Scientist: The target is a bacterial protein containing a lipoyl-binding domain, and this may be just one domain of it: MPIVAETAGTLWKIIAAPGAAQARDATLVIIESMKMEIPVEAPADGYVVEYRVTEGELVEEGQVLALYIPAD

The starting binder is an antibody Fv: VH: EVQLQESGPGLVKPGGSLSLSCAASGFTFSDYGMSWVRQTPERGLEWVAYISRNGITYYAPSTVKGRFTVSRDNAKNTLYLQMNSLTSEDTAVYYCAAADFDLGFSFNYWGQGTLVTVSS VL: DIQMTQSPASLSASVGDRVTITCRASENIRDYLAWYQQKPGKSPKLLVYNADELFEGVPSRFSGSGSGTDFSLTISSLQPEDFATYYCQHLDPKSFTFGSGTKLEIK

Predicted structure:
């Protein structure tokens, strides 16, 4: 399933390593928007297959950030 | 016209190594995840390895046990499989396949396959 | 590891018959399942993805169904060109496990 940005901003940090197990609500990436750090969280237990973005990239609302496989 | 073409057939002794390649044309190679799948009459289709568009690798856990390395060169539209420490159980037809995210990572393009024989 | 148990291993049917083959996952895999057709001497071809989505150009007599652990592929009116082996596959880059196959023979 795609993980999408809910707001525009700068992709500040990639937190979750591809292939690593993530719990529901684990932080995957952090978007900086208007000087706020906004975490993008895992929607379920699962893992990130790959990122479609890099740190420092400007992202738009609705932009696909990662491809995610839920486990449950 | 989409084409995936595996390197020609290989014969290798047990314990040896072999490198496979797969040349792609007719589609934007860098937009696809790529996979190796092998087949024998006894075991049917068996997934071997997958590599994402940007190089993240995944391997069949019990089959390859660190003996195989998948890689890609997007500038050359080529997928690779390095196979080491081969045994007779690795004898199979090896296919390359393209995986499409919009099709749930299903394999929508396949090569014609190449025979790898591991025999003393 | 996820096992994909496919049944039957083989079957014979007549042209015009309705044929159903099944695939069972050892764990819940949601709808992350594909079906492939393979004719002798040829590479596999995608038929169905995400359990019930028909791939472009596949005849409408093919349909997939199921979710969770139990899945099926149905051919509503068997044609001579449907003689092949059929495989299911878990659609997960950490698994990509295939079923053992179902060989469909035309009487």
């Amino acid at each position: 399933m795609p993980i999408v940005a809910e707001t525009a901003g700068t992709l500040w940090k990639i937190i979750a390593a591809p292939g690593a197990a993530q719990a529901r609500d684990a932080t995957l990436v952090i978007i900086e928007s208007m000087k706020m750090e906004i975490p993008v969280e895992a929607p379920a237990d699962g893992y990130v297959v790959e990122y479609r973005v890099t740190e420092g990239e400007l992202v738009e609302e609705g932009q696909v950030l990662a491809l995610y496989i839920p486990a449950d | 016209e989409v084409q995936l073409q595996e390197s020609g057939p290989g014969l290798v002794k047990p314990g040896g190594s072999l490198s496979l390649s797969c040349a792609a044309s007719g589609f934007t190679f860098s937009d696809y995840g790529m996979s190796w799948v092998r087949q024998t009459p006894e075991r049917g289709l068996e997934w071997v390895a997958y590599i994402s568009r940007n190089g993240i690798t995944y391997y069949a856990p019990s089959t390859v046990k660190g003996r195989f390395t998948v890689s890609r060169d997007n500038a050359k539209n080529t997928l690779y499989l390095q196979m080491n420490s081969l045994t007779s159980e690795d004898t199979a037809v090896y296919y390359c396949a393209a995986a499409d995210f919009d099709l749930g990572f299903s394999f929508n393009y396949w090569g014609q396959g190449t025979l790898v024989t591991v025999s003393s | 590891d996820i096992q994909m148990t496919q049944s039957p291993a083989s079957l014979s049917a007549s042209v015009g018959d309705r044929v159903t083959i099944t695939c069972r996952a050892s764990e819940n895999i949601r709808d992350y399942l594909a079906w492939y057709q393979q004719k002798p001497g040829k590479s596999p071809k995608l038929l169905v993805y995400n359990a019930d989505e028909l791939f472009e150009g596949v005849p409408s007599r093919f349909s997939g169904s199921g979710s969770g652990t139990d899945f099926s592929l149905t051919i509503s009116s068997l044609q001579p060109e449907d003689f092949a082996t059929y495989y299911c596959q878990h659609l997960d880059p950490k698994s990509f496990t295939f079923g053992s196959g179902t060989k469909l023979e035309i009487k």

Where is the site?

Colleague: It covers target strands, including Y47 to Y51, L67 and I69, and loop residues such as G19, R52 and D72. Numbering is sequential along each chain; binder residues are called heavy or light, and the rest are the target's. All structures and outcomes here are computed predictions, not measurements. Each trial is compared with the parent sequence, the best design so far.

Scientist: Trial 1 combines heavy N54D and light Y32E. Heavy N54, in CDR-H2, hydrogen-bonds to the Y51 backbone, and light Y32, in CDR-L1, rests against P70. Are these changes expected to increase affinity?

Colleague: No; a large decrease is expected, with no reliable placement of the binder. Aspartate cannot donate a hydrogen bond as asparagine can, and glutamate replaces a ring with a charge. Either could be responsible.

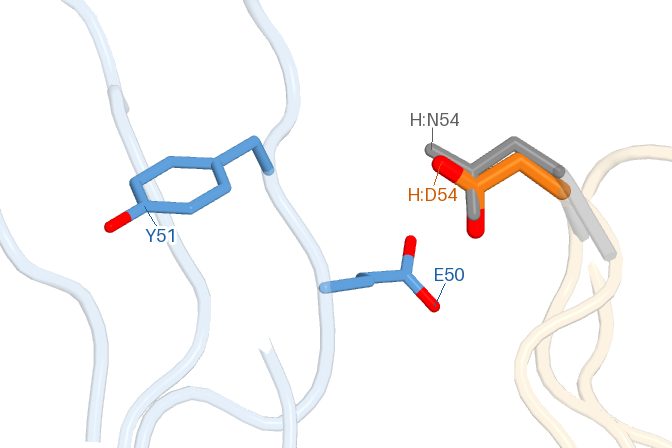
Heavy N54D near E50 and Y51, with the old side chain gray, the new one orange and target residues blue. Each close-up shows one of several predicted models, with close polar atoms joined by dashes; the description keeps to bonds found in a majority of the models.

Scientist: Trial 2 makes heavy Y58M and heavy F101L. Heavy Y58, in CDR-H2, lies against G19, Y47 and V49 and bonds to the V49 backbone. Heavy F101, in CDR-H3, contacts P2 and L67. What is the expected binding outcome?

Colleague: Probably much weaker binding, and the complex is too uncertain to read. Losing two rings and a hydroxyl plausibly costs both packing and a hydrogen bond.

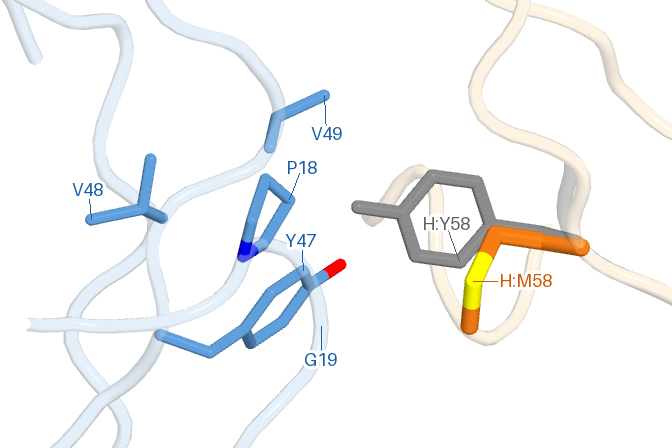
Heavy Y58M overlaid on the parent's pose, near G19, Y47 and V49.

Scientist: Trial 3 pairs heavy F105Y with light D92I. Heavy F105, in CDR-H3, covers V49, L67 and I69, while light D92, in CDR-L3, hydrogen-bonds to Y47. Can you tell me whether affinity improves?

Colleague: No, predicted affinity drops sharply, and no trustworthy pose emerges. The added hydroxyl may suit that nonpolar patch poorly, and isoleucine's side chain cannot hydrogen-bond to Y47.

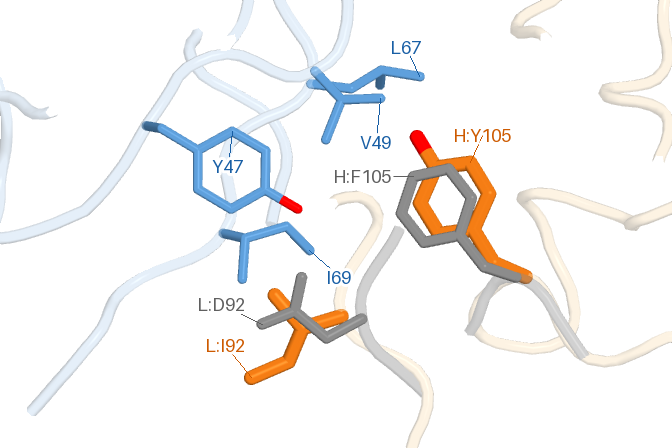
Heavy F105Y and light D92I overlaid on the parent's pose, near Y47, V49, L67 and I69.

Scientist: Trial 4 makes heavy R53D and heavy F101W. Heavy R53, in CDR-H2, forms a salt bridge and a backbone hydrogen bond with E50, but also lies against the positive R52. Heavy F101 touches P2 and L67. Is an increase in affinity expected?

Colleague: Yes, an increase is expected, and this becomes the parent sequence. Heavy D53 forms a salt bridge with R52 but sits near the negative E50, trading one charge conflict for another. Heavy W101 contacts V64 and L67, where its broader ring may pack better. Neither change can be credited alone.

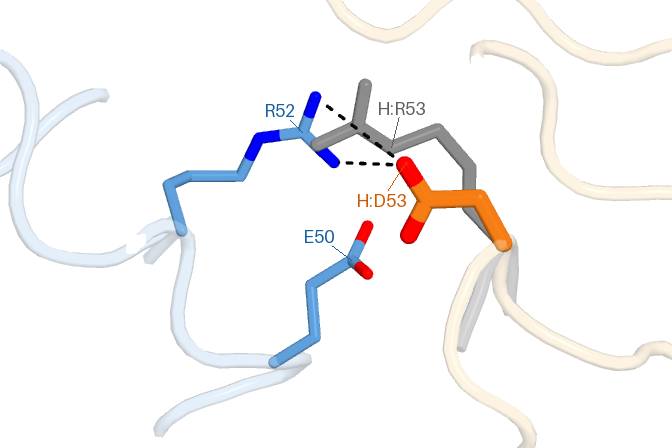
Heavy R53D beside E50 and R52.

Scientist: Trial 5 is heavy D53W, replacing that aspartate between E50 and R52. What is the expected outcome?

Colleague: Probably improved binding, so the parent sequence now carries both tryptophans. Heavy W53 lies against R52 and hydrogen-bonds to the Y51 backbone, while heavy N54 loses its own bond there. New bonds join heavy D31 to R52, heavy Y50 to E50, and heavy Y58 to G19, though heavy F105 leaves I69. A neutral ring likely suits this spot because it can pack on arginine without repelling either charged neighbor.

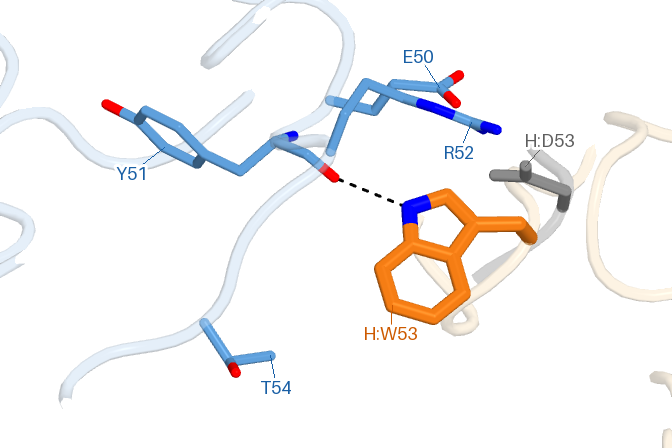
Heavy D53W near E50, Y51, R52 and T54.

Scientist: Trial 6 combines heavy F105Y and light P93Y. Heavy F105 now contacts V49 and L67, and light P93, in CDR-L3, sits against V49 and I69. Does affinity improve?

Colleague: No, predicted affinity falls steeply, without a dependable pose. Replacing proline may loosen the loop or crowd the patch. Heavy F105Y has again fared badly, but again alongside another change.

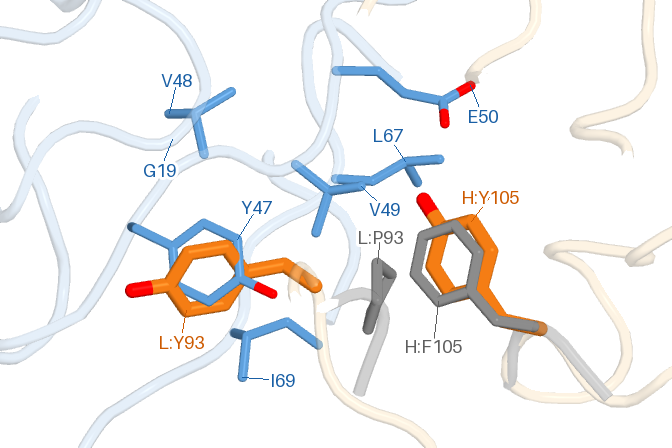
Light P93Y and heavy F105Y overlaid on the parent's pose, near V49, L67 and I69.

Scientist: Trial 7 makes heavy N54I and light R30M. Heavy N54 now only grazes Y51. Light R30, in CDR-L1, touches P70, bonds to the A71 backbone and forms a salt bridge with D72. Is affinity expected to rise?

Colleague: No; a large decrease is expected. Heavy I54 still just brushes Y51. Light M30 touches P70, A71 and D72 but makes neither polar interaction, and heavy Y58 loses a bond to the V48 backbone. The missing charge is a likely cause, though it is not isolated.

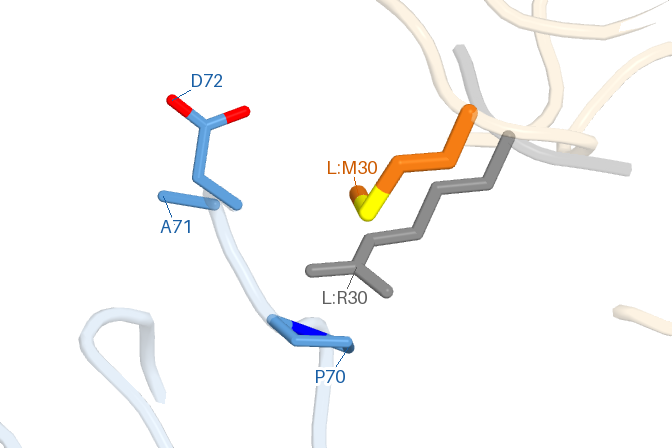
Light R30M beside P70, A71 and D72.

Scientist: Trial 8 pairs heavy W101L with light K94M. Heavy W101 covers V64 and L67. Light K94, in CDR-L3, lies against G19 and Y47, bonding to the G19 backbone and, through its own backbone, to Y47. What is the expected outcome?

Colleague: Probably greatly diminished binding. Heavy L101 touches R52 and L67 but not V64, and light M94 keeps its packing and the Y47 bond but loses the G19 bond. The bonds from heavy D31 to R52 and heavy Y58 to V48 also go. A little new packing elsewhere apparently cannot make up for these losses.

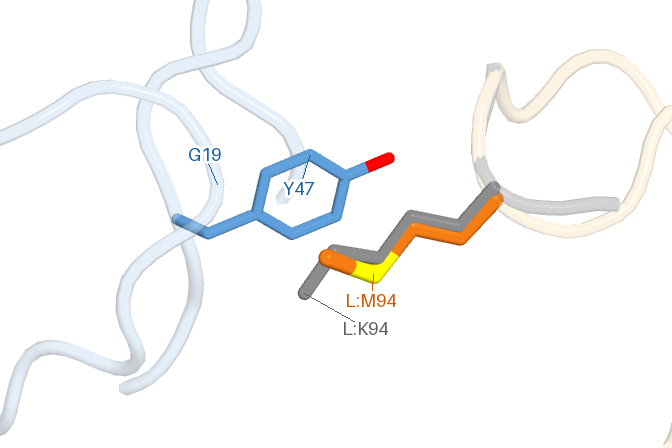
Light K94M beside G19 and Y47.

Scientist: Trial 9 changes that same lysine alone, as light K94S. Could you tell me whether affinity improves?

Colleague: No, predicted affinity drops. Serine keeps the backbone bond and packing with Y47 but loses G19 entirely, and heavy Y58 again loses its V48 bond. Together with the methionine result, this suggests that reaching and bonding to G19 takes both length and a hydrogen-bond donor.

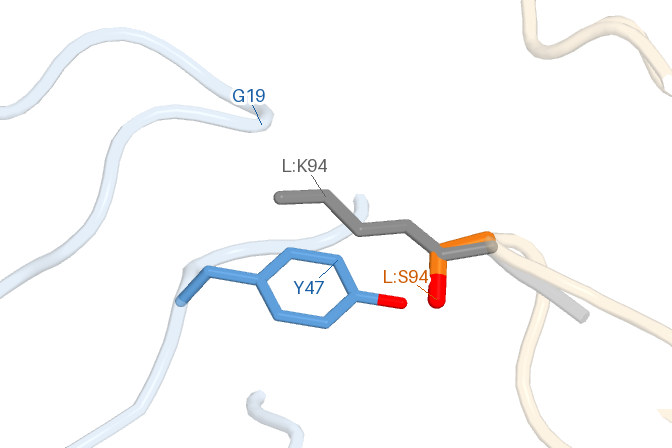
Light K94S near G19 and Y47.

Scientist: Trial 10 makes heavy Y58S and light K94R. Both parent residues lie against G19 and Y47, and heavy Y58 bonds to the backbones of G19, V48 and V49. Is an increase expected?

Colleague: No; a large decrease is expected, and the binder's position is uncertain. Serine is probably too short to put its hydroxyl where tyrosine does. Arginine's own effect remains unknown.

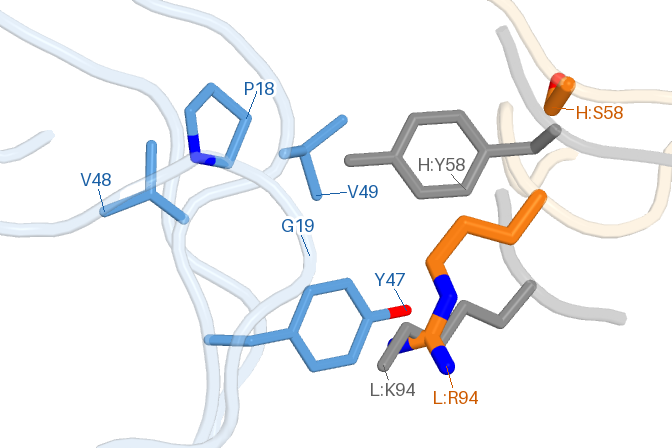
Heavy Y58S and light K94R near G19, Y47, V48 and V49.

Scientist: Trial 11 is heavy Y58Q alone, at that tyrosine between G19 and the V49 strand. What is the expected outcome?

Colleague: Probably far weaker binding, with no credible pose. Glutamine can hydrogen-bond, so polarity without the rigid ring seems insufficient.

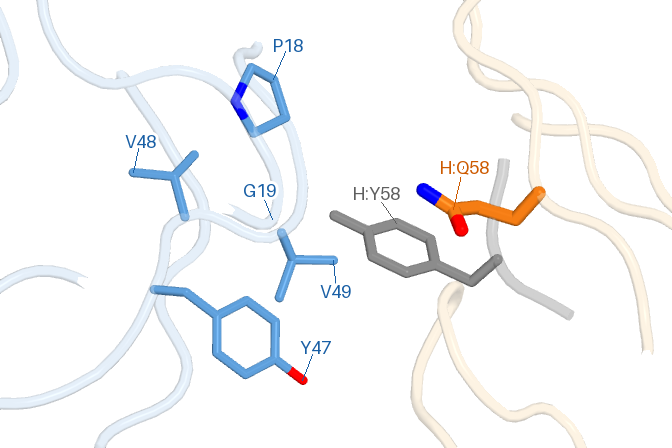
Heavy Y58Q near G19, Y47, V48 and V49.

Scientist: Trial 12 is heavy D31E, in CDR-H1, where the aspartate's backbone bonds to R52. Does affinity improve?

Colleague: No, predicted affinity is about steady, and the parent sequence stays. Glutamate makes the same backbone bond, which presumably depends little on side-chain length.

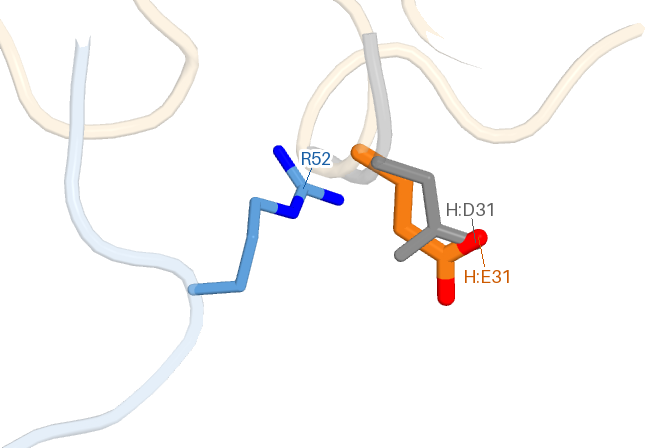
Heavy D31E beside R52.

Scientist: Trial 13 is heavy Y58L, replacing the ring that contacts G19, Y47 and V49. Is affinity expected to increase?

Colleague: No; a large decrease is expected, and the binder has no well-defined placement. Nonpolar bulk seems insufficient too. With the glutamine result, this suggests that the position needs tyrosine's combination of flat ring and hydroxyl.

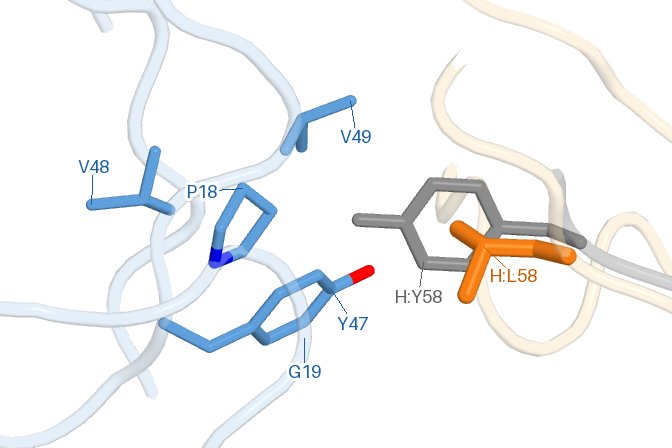
Heavy Y58L near G19, Y47, V48 and V49.

Scientist: Trial 14 is heavy F105W, at the phenylalanine on V49 and L67. What is the expected outcome?

Colleague: Probably diminished binding. Tryptophan keeps both contacts, adds I69 and hydrogen-bonds to E50, so its own contacts do not explain the drop. Heavy Y58 loses its V48 bond, which may mean the larger ring disturbs the surrounding fit.

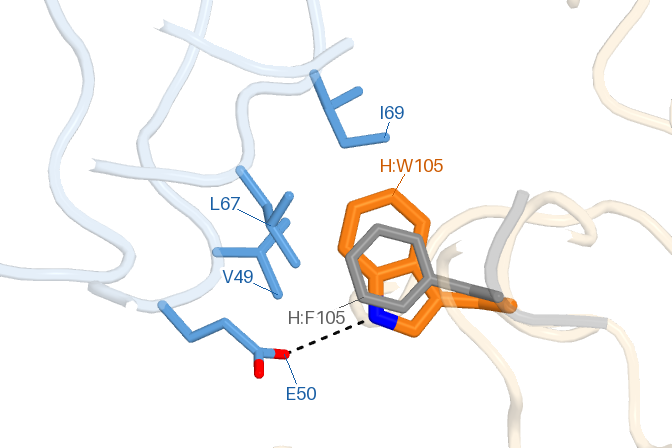
Heavy F105W near V49, E50, L67 and I69.

Scientist: Trial 15 makes heavy W53S and heavy W101Y. Heavy W53 engages Y51 and R52, and heavy W101 covers V64 and L67. Can you say whether affinity improves?

Colleague: No, predicted affinity drops. Heavy S53 bonds to E50 instead, and heavy Y101 keeps only L67. Heavy S52 and heavy N54 gain hydrogen bonds, while heavy D31, heavy Y50 and heavy Y58 lose those acquired in trial 5. The new polar contacts apparently do not replace what the larger rings provide.

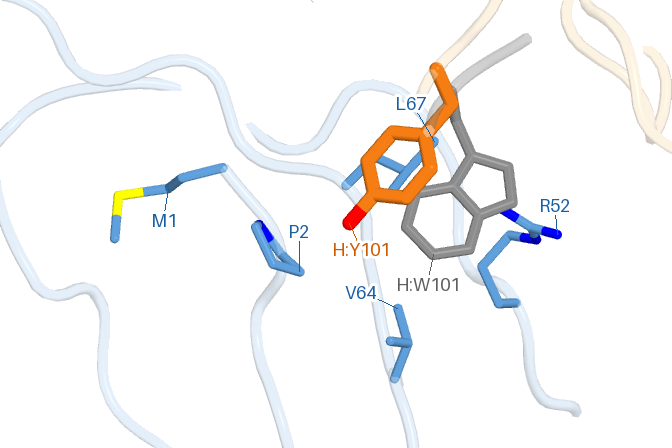
Heavy W101Y near P2, R52, V64 and L67.

Scientist: Trial 16 pairs heavy S52T with heavy F105M. Heavy S52, in CDR-H2, touches E50, and heavy F105 contacts V49 and L67. Is an increase expected?

Colleague: No; a decrease is expected. Threonine still touches E50, but methionine keeps only V49. Heavy W53 also leaves R52, and heavy Y58 loses its G19 and V48 bonds. Methionine may fill the patch less well, or threonine's extra methyl may shift its loop.

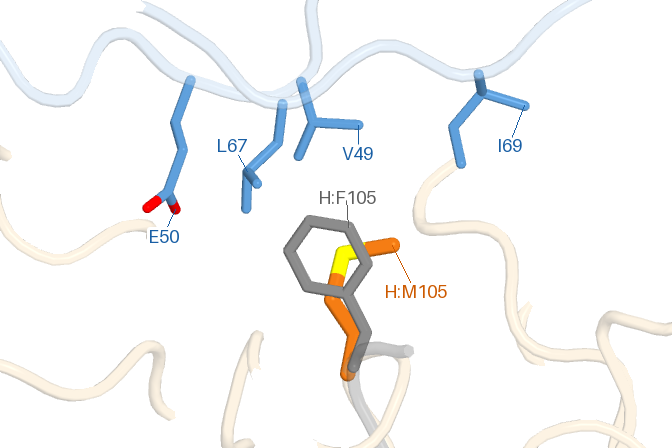
Heavy F105M near V49, E50, L67 and I69.

Scientist: Trial 17 makes light D92Y and light P93D. Light D92 bonds to Y47, and light P93 rests on V49 and I69. What is the expected outcome?

Colleague: Probably much weaker binding, with no pose worth interpreting. A bulky ring may disrupt the Y47 bond, and aspartate would put a charge against nonpolar side chains.

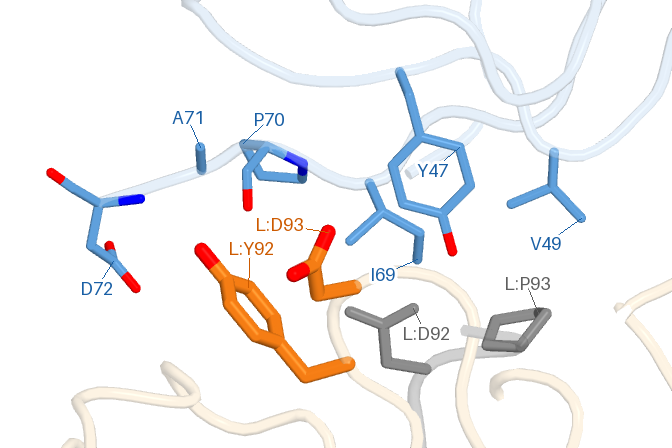
Light D92Y and light P93D overlaid on the parent's pose, near Y47, V49 and I69.

Scientist: Which design is best overall?

Colleague: The one from trial 5, carrying heavy R53W and heavy F101W relative to the start. Its predicted binding is far better than the starting design's, although the modelled interface is only moderately confident. Its sequence is: VH: EVQLQESGPGLVKPGGSLSLSCAASGFTFSDYGMSWVRQTPERGLEWVAYISWNGITYYAPSTVKGRFTVSRDNAKNTLYLQMNSLTSEDTAVYYCAAADWDLGFSFNYWGQGTLVTVSS VL: DIQMTQSPASLSASVGDRVTITCRASENIRDYLAWYQQKPGKSPKLLVYNADELFEGVPSRFSGSGSGTDFSLTISSLQPEDFATYYCQHLDPKSFTFGSGTKLEIK

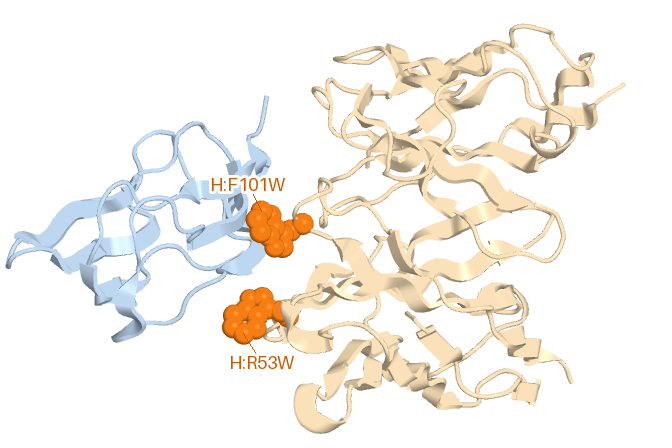
The final complex, with the target pale blue, the binder pale orange and side chains that differ from the start as orange spheres.

Scientist: So what does this target want from a binder?

Colleague: The predictions favor aromatic rings matched to their spots: tyrosine at heavy 58 between G19 and the V49 strand, tryptophan at heavy 53 against R52, and phenylalanine at heavy 105 on V49 and L67. They also favor lysine at light 94, reaching G19, while heavy 31 takes either aspartate or glutamate.

On evidence from paired changes only, they favor tryptophan at heavy 101 over V64 and L67, arginine at light 30 facing D72, tyrosine at light 32 on P70, aspartate at light 92 bonding to Y47, and proline at light 93 on V49 and I69.

They argue against replacing heavy Y58, shortening light K94, enlarging heavy F105, or putting a charge at heavy 53, where the target offers both signs side by side.